Designing a minibinder for a loop surface of RidA

The binder covers a patch formed by two loop stretches of the enamine deaminase RidA, from unclassified Betaproteobacteria. One stretch offers a pair of aspartates, a threonine and backbone available for hydrogen bonding. The other presents histidine and proline rings beside a glutamate.

Target sequence: MVTYRNPNTVRKPGAHYSQAAEVRPGARYLYIAGQTGRLPDDTIRVGIDAQAEQALHNLKAVLEDAGMGLEDLVDTTAYLVNPDHTAALKRAQETVLGDIKPPNTVVCVARLAHPEYLIEIHAVAAKEP

Starting minibinder, 63 residues: RNVWDELSPAQQRRVRRAVRNFKRYYGSPDVRVVVTDDDRWGYPYRVLITDARGNGWVLRLRR

Computed backbone of the complex, before any changes:
């Protein structure tokens, strides 16, 4: 079980994340490699909205393979190549995560590991056995 | 420029598979495939698959 915490002693988080995730003792952890807008046939969806949604759907698929769901996310980091893309990420988070608001860090980097990648999302999840 | 003929038979098969998957995913009977020589990080070929509805997938191929 993951508990999201939002103390009133730090700034109120935006619409799509929480300040912390607390995991109770005995949880199993899933460390999830960065997910991108890439599909199983090695194609990449064109455009930041499509890539952000695909990255989150790929994250969901990895969680489901481990018997987990998006509600089990304890940490997410989004890497963007363009700061103007943050609005698209927020839209994708709203669409795919809904009311689930894991901790999230967004940073902009000069490049990702493939020339067509616009976004990459790294995550950690935890669930009771 | 479309450089389809520069792709190997194996690369062409990968592109055809991607086109079939694209058509299945969107239900698009007609797609446009453009292969350009646009070397980035050892991926000299950029394959862009689009339809009239504005959907697009990209595949990068090594030599």
């Amino acid at each position: 079980m993951v508990t999201y915490r939002n103390p009133n002693t730090v700034r109120k988080p935006g619409a799509h994340y929480s300040q912390a995730a607390e995991v109770r003792p005995g949880a199993r952890y899933l460390y999830i490699a960065g997910q991108t807008g890439r599909l199983p046939d090695d194609t990449i969806r064109v455009g930041i909205d499509a890539q952000a949604e695909q990255a989150l759907h790929n994250l969901k698929a990895v969680l489901e393979d481990a018997g987990m769901g998006l509600e089990d996310l304890v940490d997410t980091t989004a890497y963007l190549v363009n700061p103007d893309h943050t609005a698209a990420l927020k839209r994708a988070q709203e669409t795919v995560l809904g009311d689930i608001k894991p901790p999230n860090t967004v940073v902009c980097v000069a490049r990702l590991a493939h020339p067509e990648y616009l976004i990459e999302i790294h995550a950690v999840a935890a669930k009771e056995p | 420029r479309n450089v389809w003929d520069e792709l190997s038979p194996a690369q062409q098969r990968r592109v055809r598979r991607a086109v079939r998957n694209f058509k299945r995913y969107y239900g698009s009977p007609d797609v446009r495939v453009v292969v350009t020589d646009d070397d980035r990080w050892g991926y000299p070929y950029r394959v862009l698959i689009t339809d009239a509805r504005g959907n697009g997938w990209v595949l990068r191929l090594r030599r």

Every structure and binding effect described here is computed, not measured. Each mutant is built on and compared with the parent, the best design so far, and its substitutions carry forward only if it improves on that parent.

1. What happens with valine in place of Asp30, phenylalanine in place of Tyr43 and arginine in place of Trp57? The predicted effect is negative. In the parent, Tyr43 rests against the target's His114 and Pro115, Trp57 covers the target's Leu39, Thr43 and Arg45, and Asp30 makes no lasting contact. The mutant cannot be placed reliably, so the cause remains open.

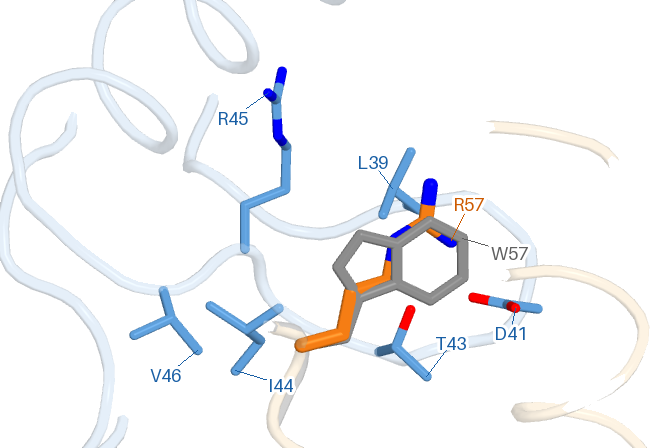
Arginine in place of Trp57 near target Leu39, Thr43 and Arg45, with the old side chain gray, the new one orange and target residues blue. Here and below, any dashes link polar atoms that lie close in one sampled model; the text counts only contacts that most of the models share.

2. What about leucine in place of Arg60, on the third strand? The predicted effect is neutral. Leucine still touches the target's His114, Pro115 and Glu116, but cannot form arginine's salt bridge to that glutamate. The binder's Arg40 gains one, which may compensate.

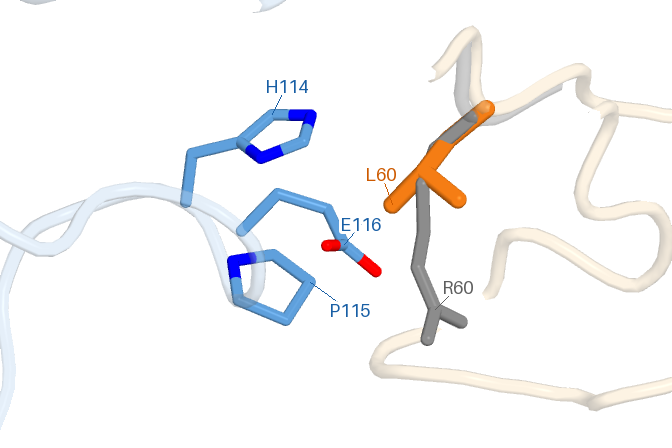
Leucine in place of Arg60, beside target His114, Pro115 and Glu116.

3. How does asparagine fare in place of Arg46, on the second strand? It is predicted to diminish binding. The arginine forms a salt bridge with the target's Glu116, which a short, neutral side chain cannot reproduce. That is a plausible cause, though the mutant's position on the target is uncertain.

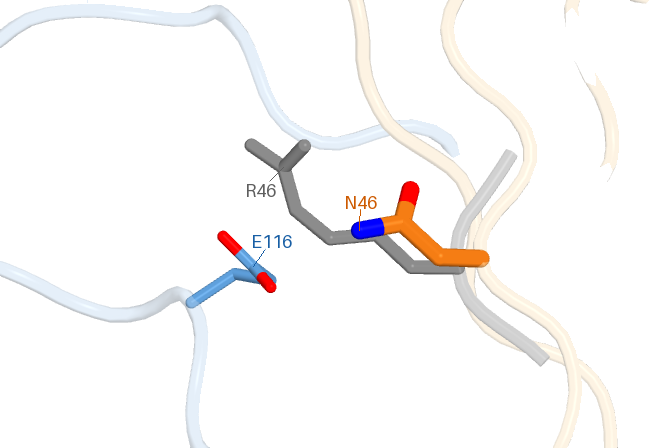
Asparagine in place of Arg46, with target Glu116.

4. What does tyrosine do in place of Trp41, in a binder loop? Predicted binding hardly changes. Tryptophan lies along the target from Arg111 through Pro115, whereas tyrosine touches only those two ends. A smaller aromatic ring seems sufficient.

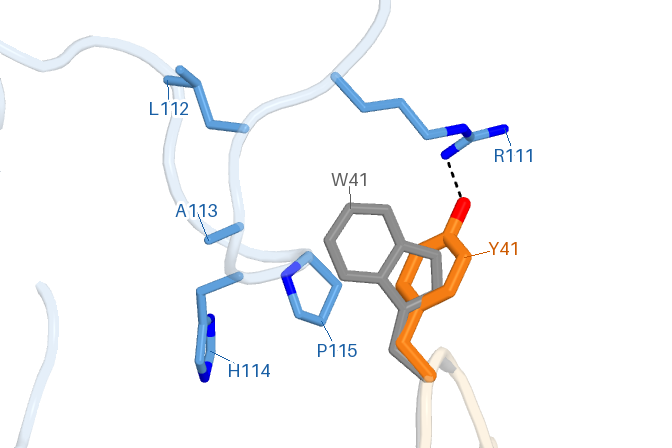
Tyrosine in place of Trp41, along target Arg111 through Pro115.

5. And isoleucine in place of Ala18, on the first helix? The predicted effect is strongly positive, and this mutant becomes the parent. Alanine only grazes the target's Asp41 and Thr43, while isoleucine settles against that threonine. The larger nonpolar side chain probably fills a gap. This apparently outweighs losing the hydrogen bond from binder Asn21 to target Asp41, and the contacts of binder Trp57 and Leu59 with target Leu39 and Thr43, respectively.

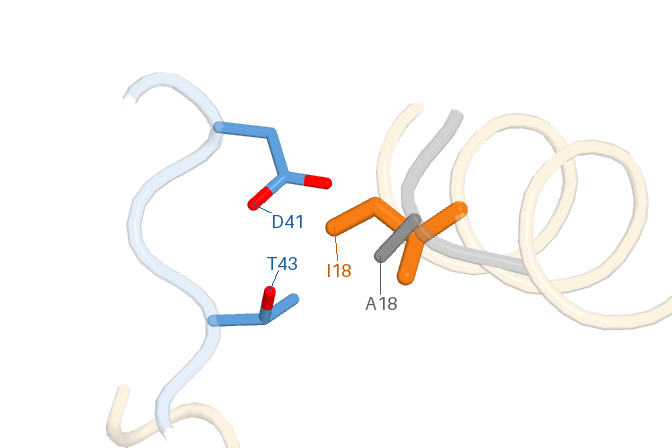
Isoleucine in place of Ala18, with target Asp41 and Thr43.

6. What comes of aspartate in place of Asn55, on the third strand? The predicted effect is neutral, so the parent stays. Asparagine has no regular partner on the target, while aspartate forms a salt bridge with the target's Arg45. The cost of pulling both charges away from water may cancel their attraction.

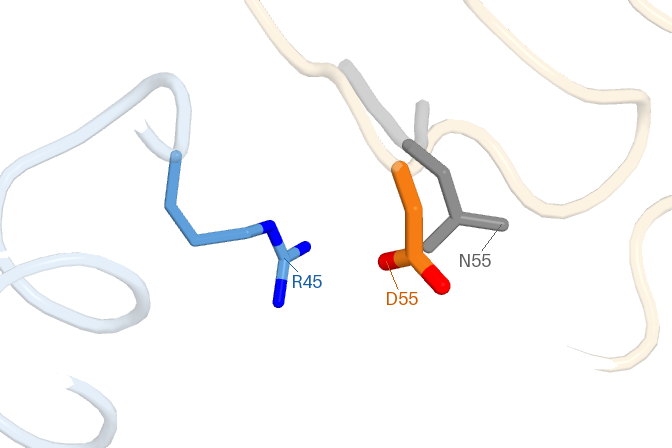
Aspartate in place of Asn55, with target Arg45.

7. How about histidine in place of Phe22, alanine in place of Gly56 and tyrosine in place of Arg60? Together they are predicted to diminish binding sharply. His22 gains a hydrogen bond to the target's Asp41, Ala56 adds packing against the target's Val46, and Tyr60 trades the salt bridge with the target's Glu116 for a hydrogen bond. Meanwhile the binder's Arg40, Trp41 and Tyr43 all lose some contact. No single substitution can be blamed.

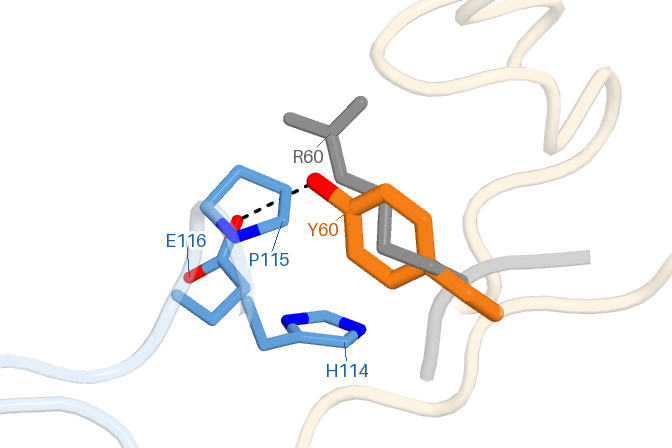
Tyrosine in place of Arg60, beside target His114, Pro115 and Glu116.

8. What if proline in place of Tyr43 accompanies alanine in place of Gly56 and tyrosine in place of Arg60? The predicted effect is negative. Proline gives up tyrosine's contact with the target's His114 and Pro115, and position 60 again loses its salt bridge, while Ala56 touches the target's Val46. Thinner coverage of the target's two rings may contribute.

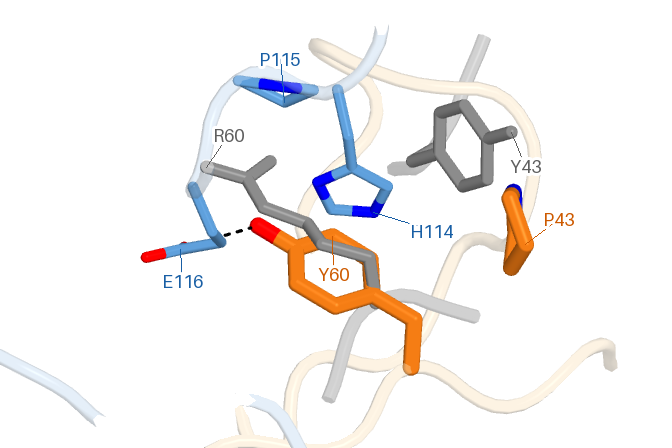
Tyrosine in place of Arg60 and proline in place of Tyr43, with target His114, Pro115 and Glu116.

9. What does lysine do in place of Ile18? The predicted effect is strongly negative. Lysine still touches the target's Thr43 and adds a hydrogen bond to the backbone of the target's Asp41, while binder Leu59 loses contact with target Asp42. Since isoleucine beats both alanine and lysine, the site seems to prefer nonpolar bulk, perhaps because partly burying a charge is costly.

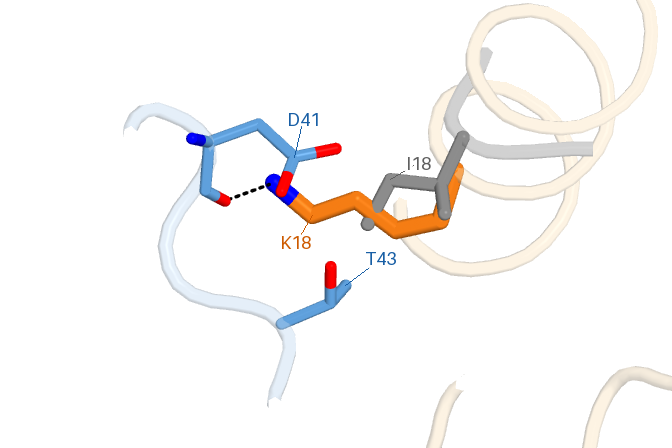
Lysine in place of Ile18, with target Asp41 and Thr43.

10. What follows from alanine in place of Tyr25, leucine in place of Trp41 and alanine in place of Gly56? This mutant is predicted to diminish binding. Leucine reaches the target's His114 and Pro115 but no longer its Arg111 through Ala113. Position 25 loses a faint contact with target Arg45, while Ala56 gains a backbone hydrogen bond to that residue. Losing the aromatic ring at 41 is one possible cause.

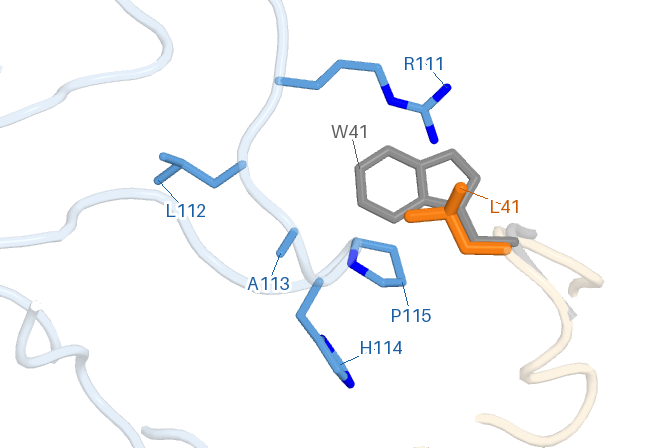
Leucine in place of Trp41, along target Arg111 through Pro115.

11. What about valine in place of Asp30, lysine in place of Arg53 and aspartate in place of Asn55? The combination is predicted to boost binding, and all three carry forward into the new parent. Positions 30 and 53 make no lasting target contact before or after, and Asp55 merely brushes the target's Arg45. The benefit may be indirect: the binder's unchanged Tyr26 now leans on the target's Leu39 and hydrogen-bonds to its Asp41. Which substitution is responsible is unclear.

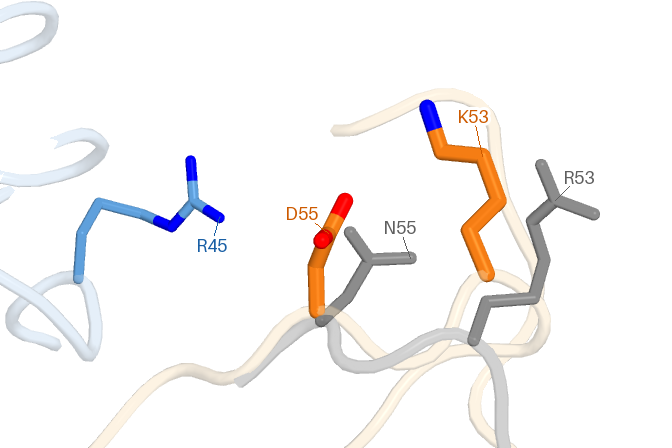
Aspartate in place of Asn55 and lysine in place of Arg53, with target Arg45.

12. How does this parent respond to histidine in place of Phe22, leucine in place of Trp41 and tyrosine in place of Arg60? The predicted effect is negative. His22 finds no steady partner, Leu41 covers only the target's His114 and Pro115, and Tyr60 replaces a salt bridge with a hydrogen bond. The binder's Tyr26 also loses its new contacts, so several losses may add up.

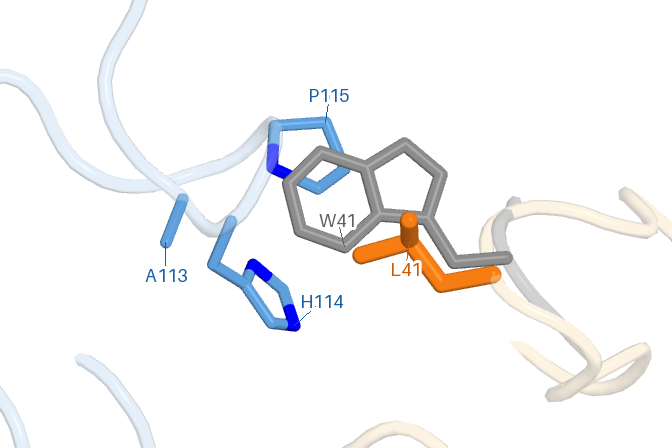
Leucine in place of Trp41 near target Ala113, His114 and Pro115, with the old binder overlaid on the new pose.

13. And glutamine in place of Val34, with alanine in place of Gly56 and tyrosine in place of Arg60? These are predicted to diminish binding greatly. Ala56 packs against the target's Val46 but lacks this parent's backbone hydrogen bond to target Arg45, and Tyr60 forfeits the salt bridge. Position 34, on the first strand, has no steady target contact either way, and the contacts do not readily explain so large a drop.

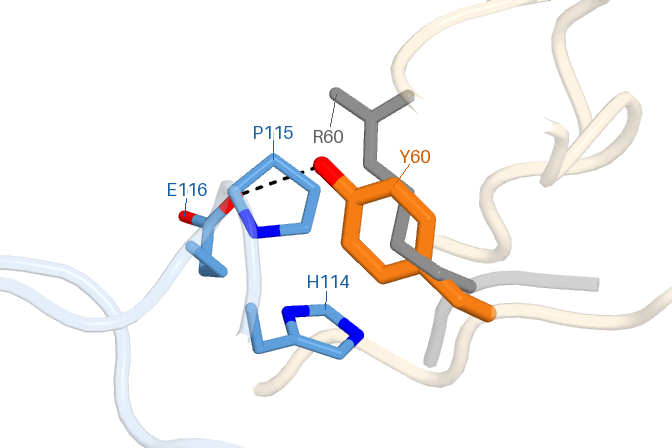
Tyrosine in place of Arg60, near target His114, Pro115 and Glu116.

14. What results from alanine in place of Pro44, asparagine in place of Asp55 and arginine in place of Trp57? The predicted effect is negative. Arg57 gains a salt bridge to the target's Asp41 and a hydrogen bond to its Thr43, but drops tryptophan's packing on its Arg45. Binder positions 55 and 56 also lose touch with that arginine, Tyr26 disengages, and position 44 remains without a partner. Arg57 may compete with Tyr26 for the same spot, though its effect is not isolated.

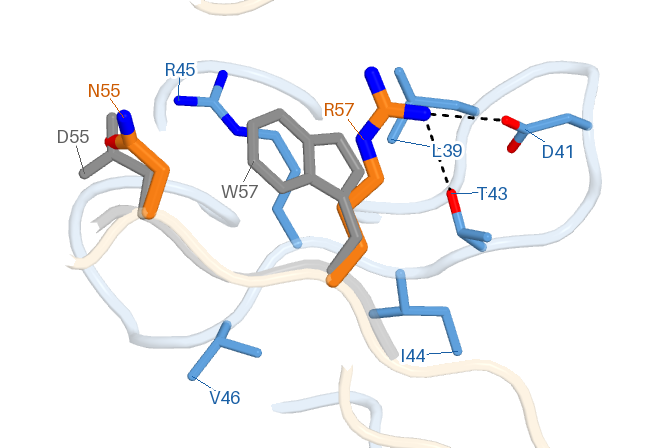
Arginine in place of Trp57 and asparagine in place of Asp55, near target Leu39, Asp41, Thr43 and Arg45.

15. What does tyrosine in place of Arg60 do alone? It is predicted to diminish binding. The salt bridge to the target's Glu116 becomes a hydrogen bond, and binder Trp41 and Tyr43 lose contact with target Leu112 and Pro115, respectively. Leucine is tolerated here in an earlier parent, so lost charge seems an incomplete explanation. The rigid ring may disturb the neighboring binder loop.

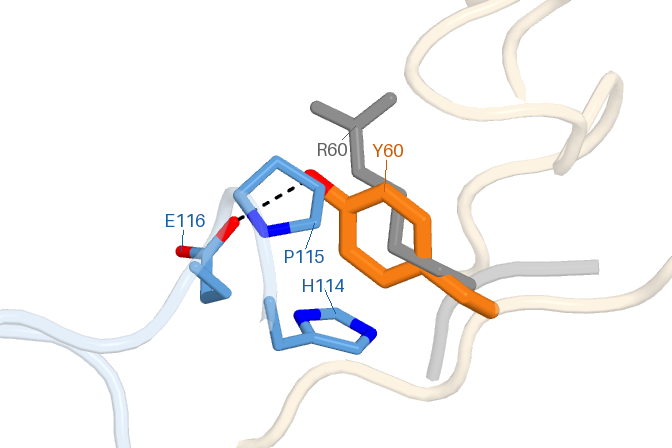
Tyrosine in place of Arg60, with target His114, Pro115 and Glu116.

16. How does tryptophan fare in place of Arg40, in that loop? Its predicted effect is negative. Either side chain touches the target's Pro115, but binder Trp41 now loses contact with the target's Leu112, His114 and Pro115. Two adjacent bulky rings may crowd each other.

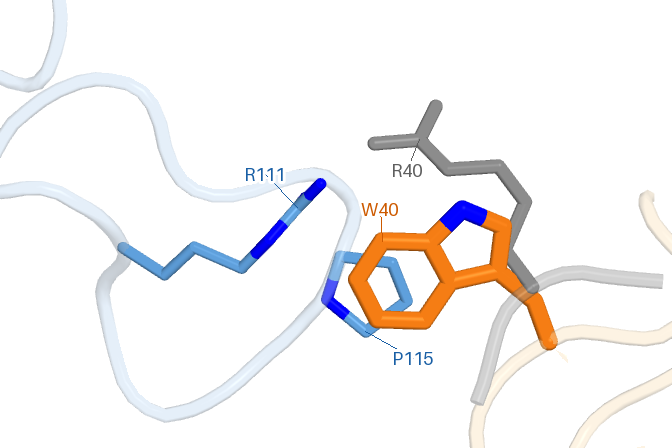
Tryptophan in place of Arg40, with target Arg111 and Pro115.

17. What about arginine in place of Tyr26, on the first helix? This substitution is predicted to diminish binding. Arginine forms a salt bridge with the target's Asp41 and a hydrogen bond with its Thr43, but leaves target Leu39 to the binder's Trp57. Tyrosine probably suits this mixed surface better, offering a ring to the leucine and a hydroxyl to the aspartate.

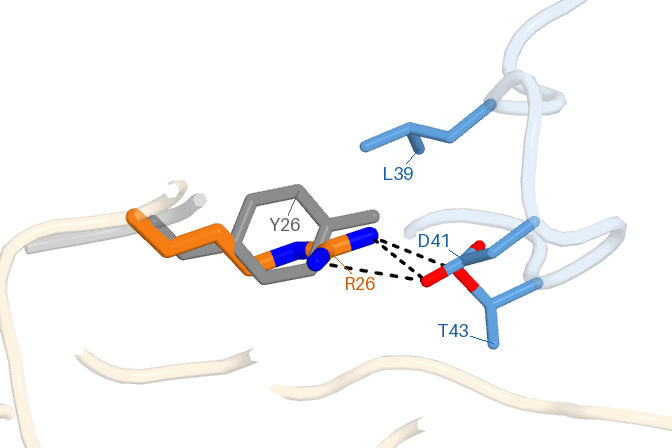
Arginine in place of Tyr26, with target Leu39, Asp41 and Thr43.

The best design overall is mutant 11, with isoleucine in place of Ala18, valine in place of Asp30, lysine in place of Arg53 and aspartate in place of Asn55. Against the starting design, the predicted effect is strongly positive, and the interface is modelled with confidence.

Final sequence: RNVWDELSPAQQRRVRRIVRNFKRYYGSPVVRVVVTDDDRWGYPYRVLITDAKGDGWVLRLRR

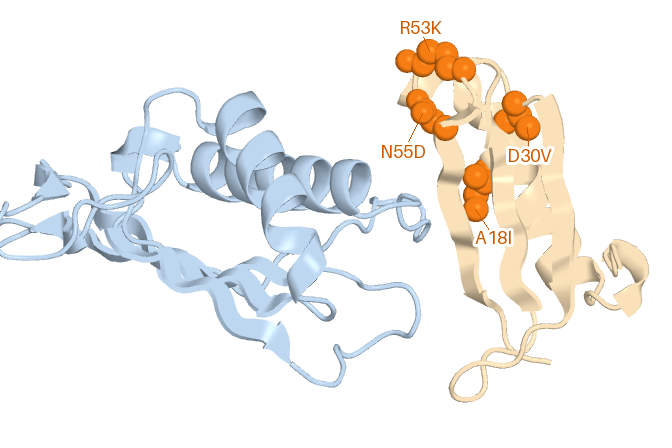
The final complex, with the target pale blue, the binder pale orange and side chains that differ from the start as orange spheres.

What does this target want from a binder? Along the target's Leu39 through Val46, the predictions favor a strand that pairs backbone to backbone through binder Gly56 and Val58, with Trp57 and Leu59 packing alongside. On the binder's helix, they favor branched, nonpolar bulk at position 18 and tyrosine at 26, while Arg14 supplies a salt bridge to target Asp42.

Along the target's Arg111 through Glu116, the predictions favor aromatic rings at binder positions 41 and 43, although 43 is never varied alone. They also favor arginine at 46 and either arginine or leucine at 60, both facing the glutamate. They disfavor lysine at 18, arginine at 26, tryptophan at 40, asparagine at 46 and tyrosine at 60. Despite the charges on this surface, the modelled gains accompany added packing, and a new salt bridge is not enough by itself to boost predicted binding.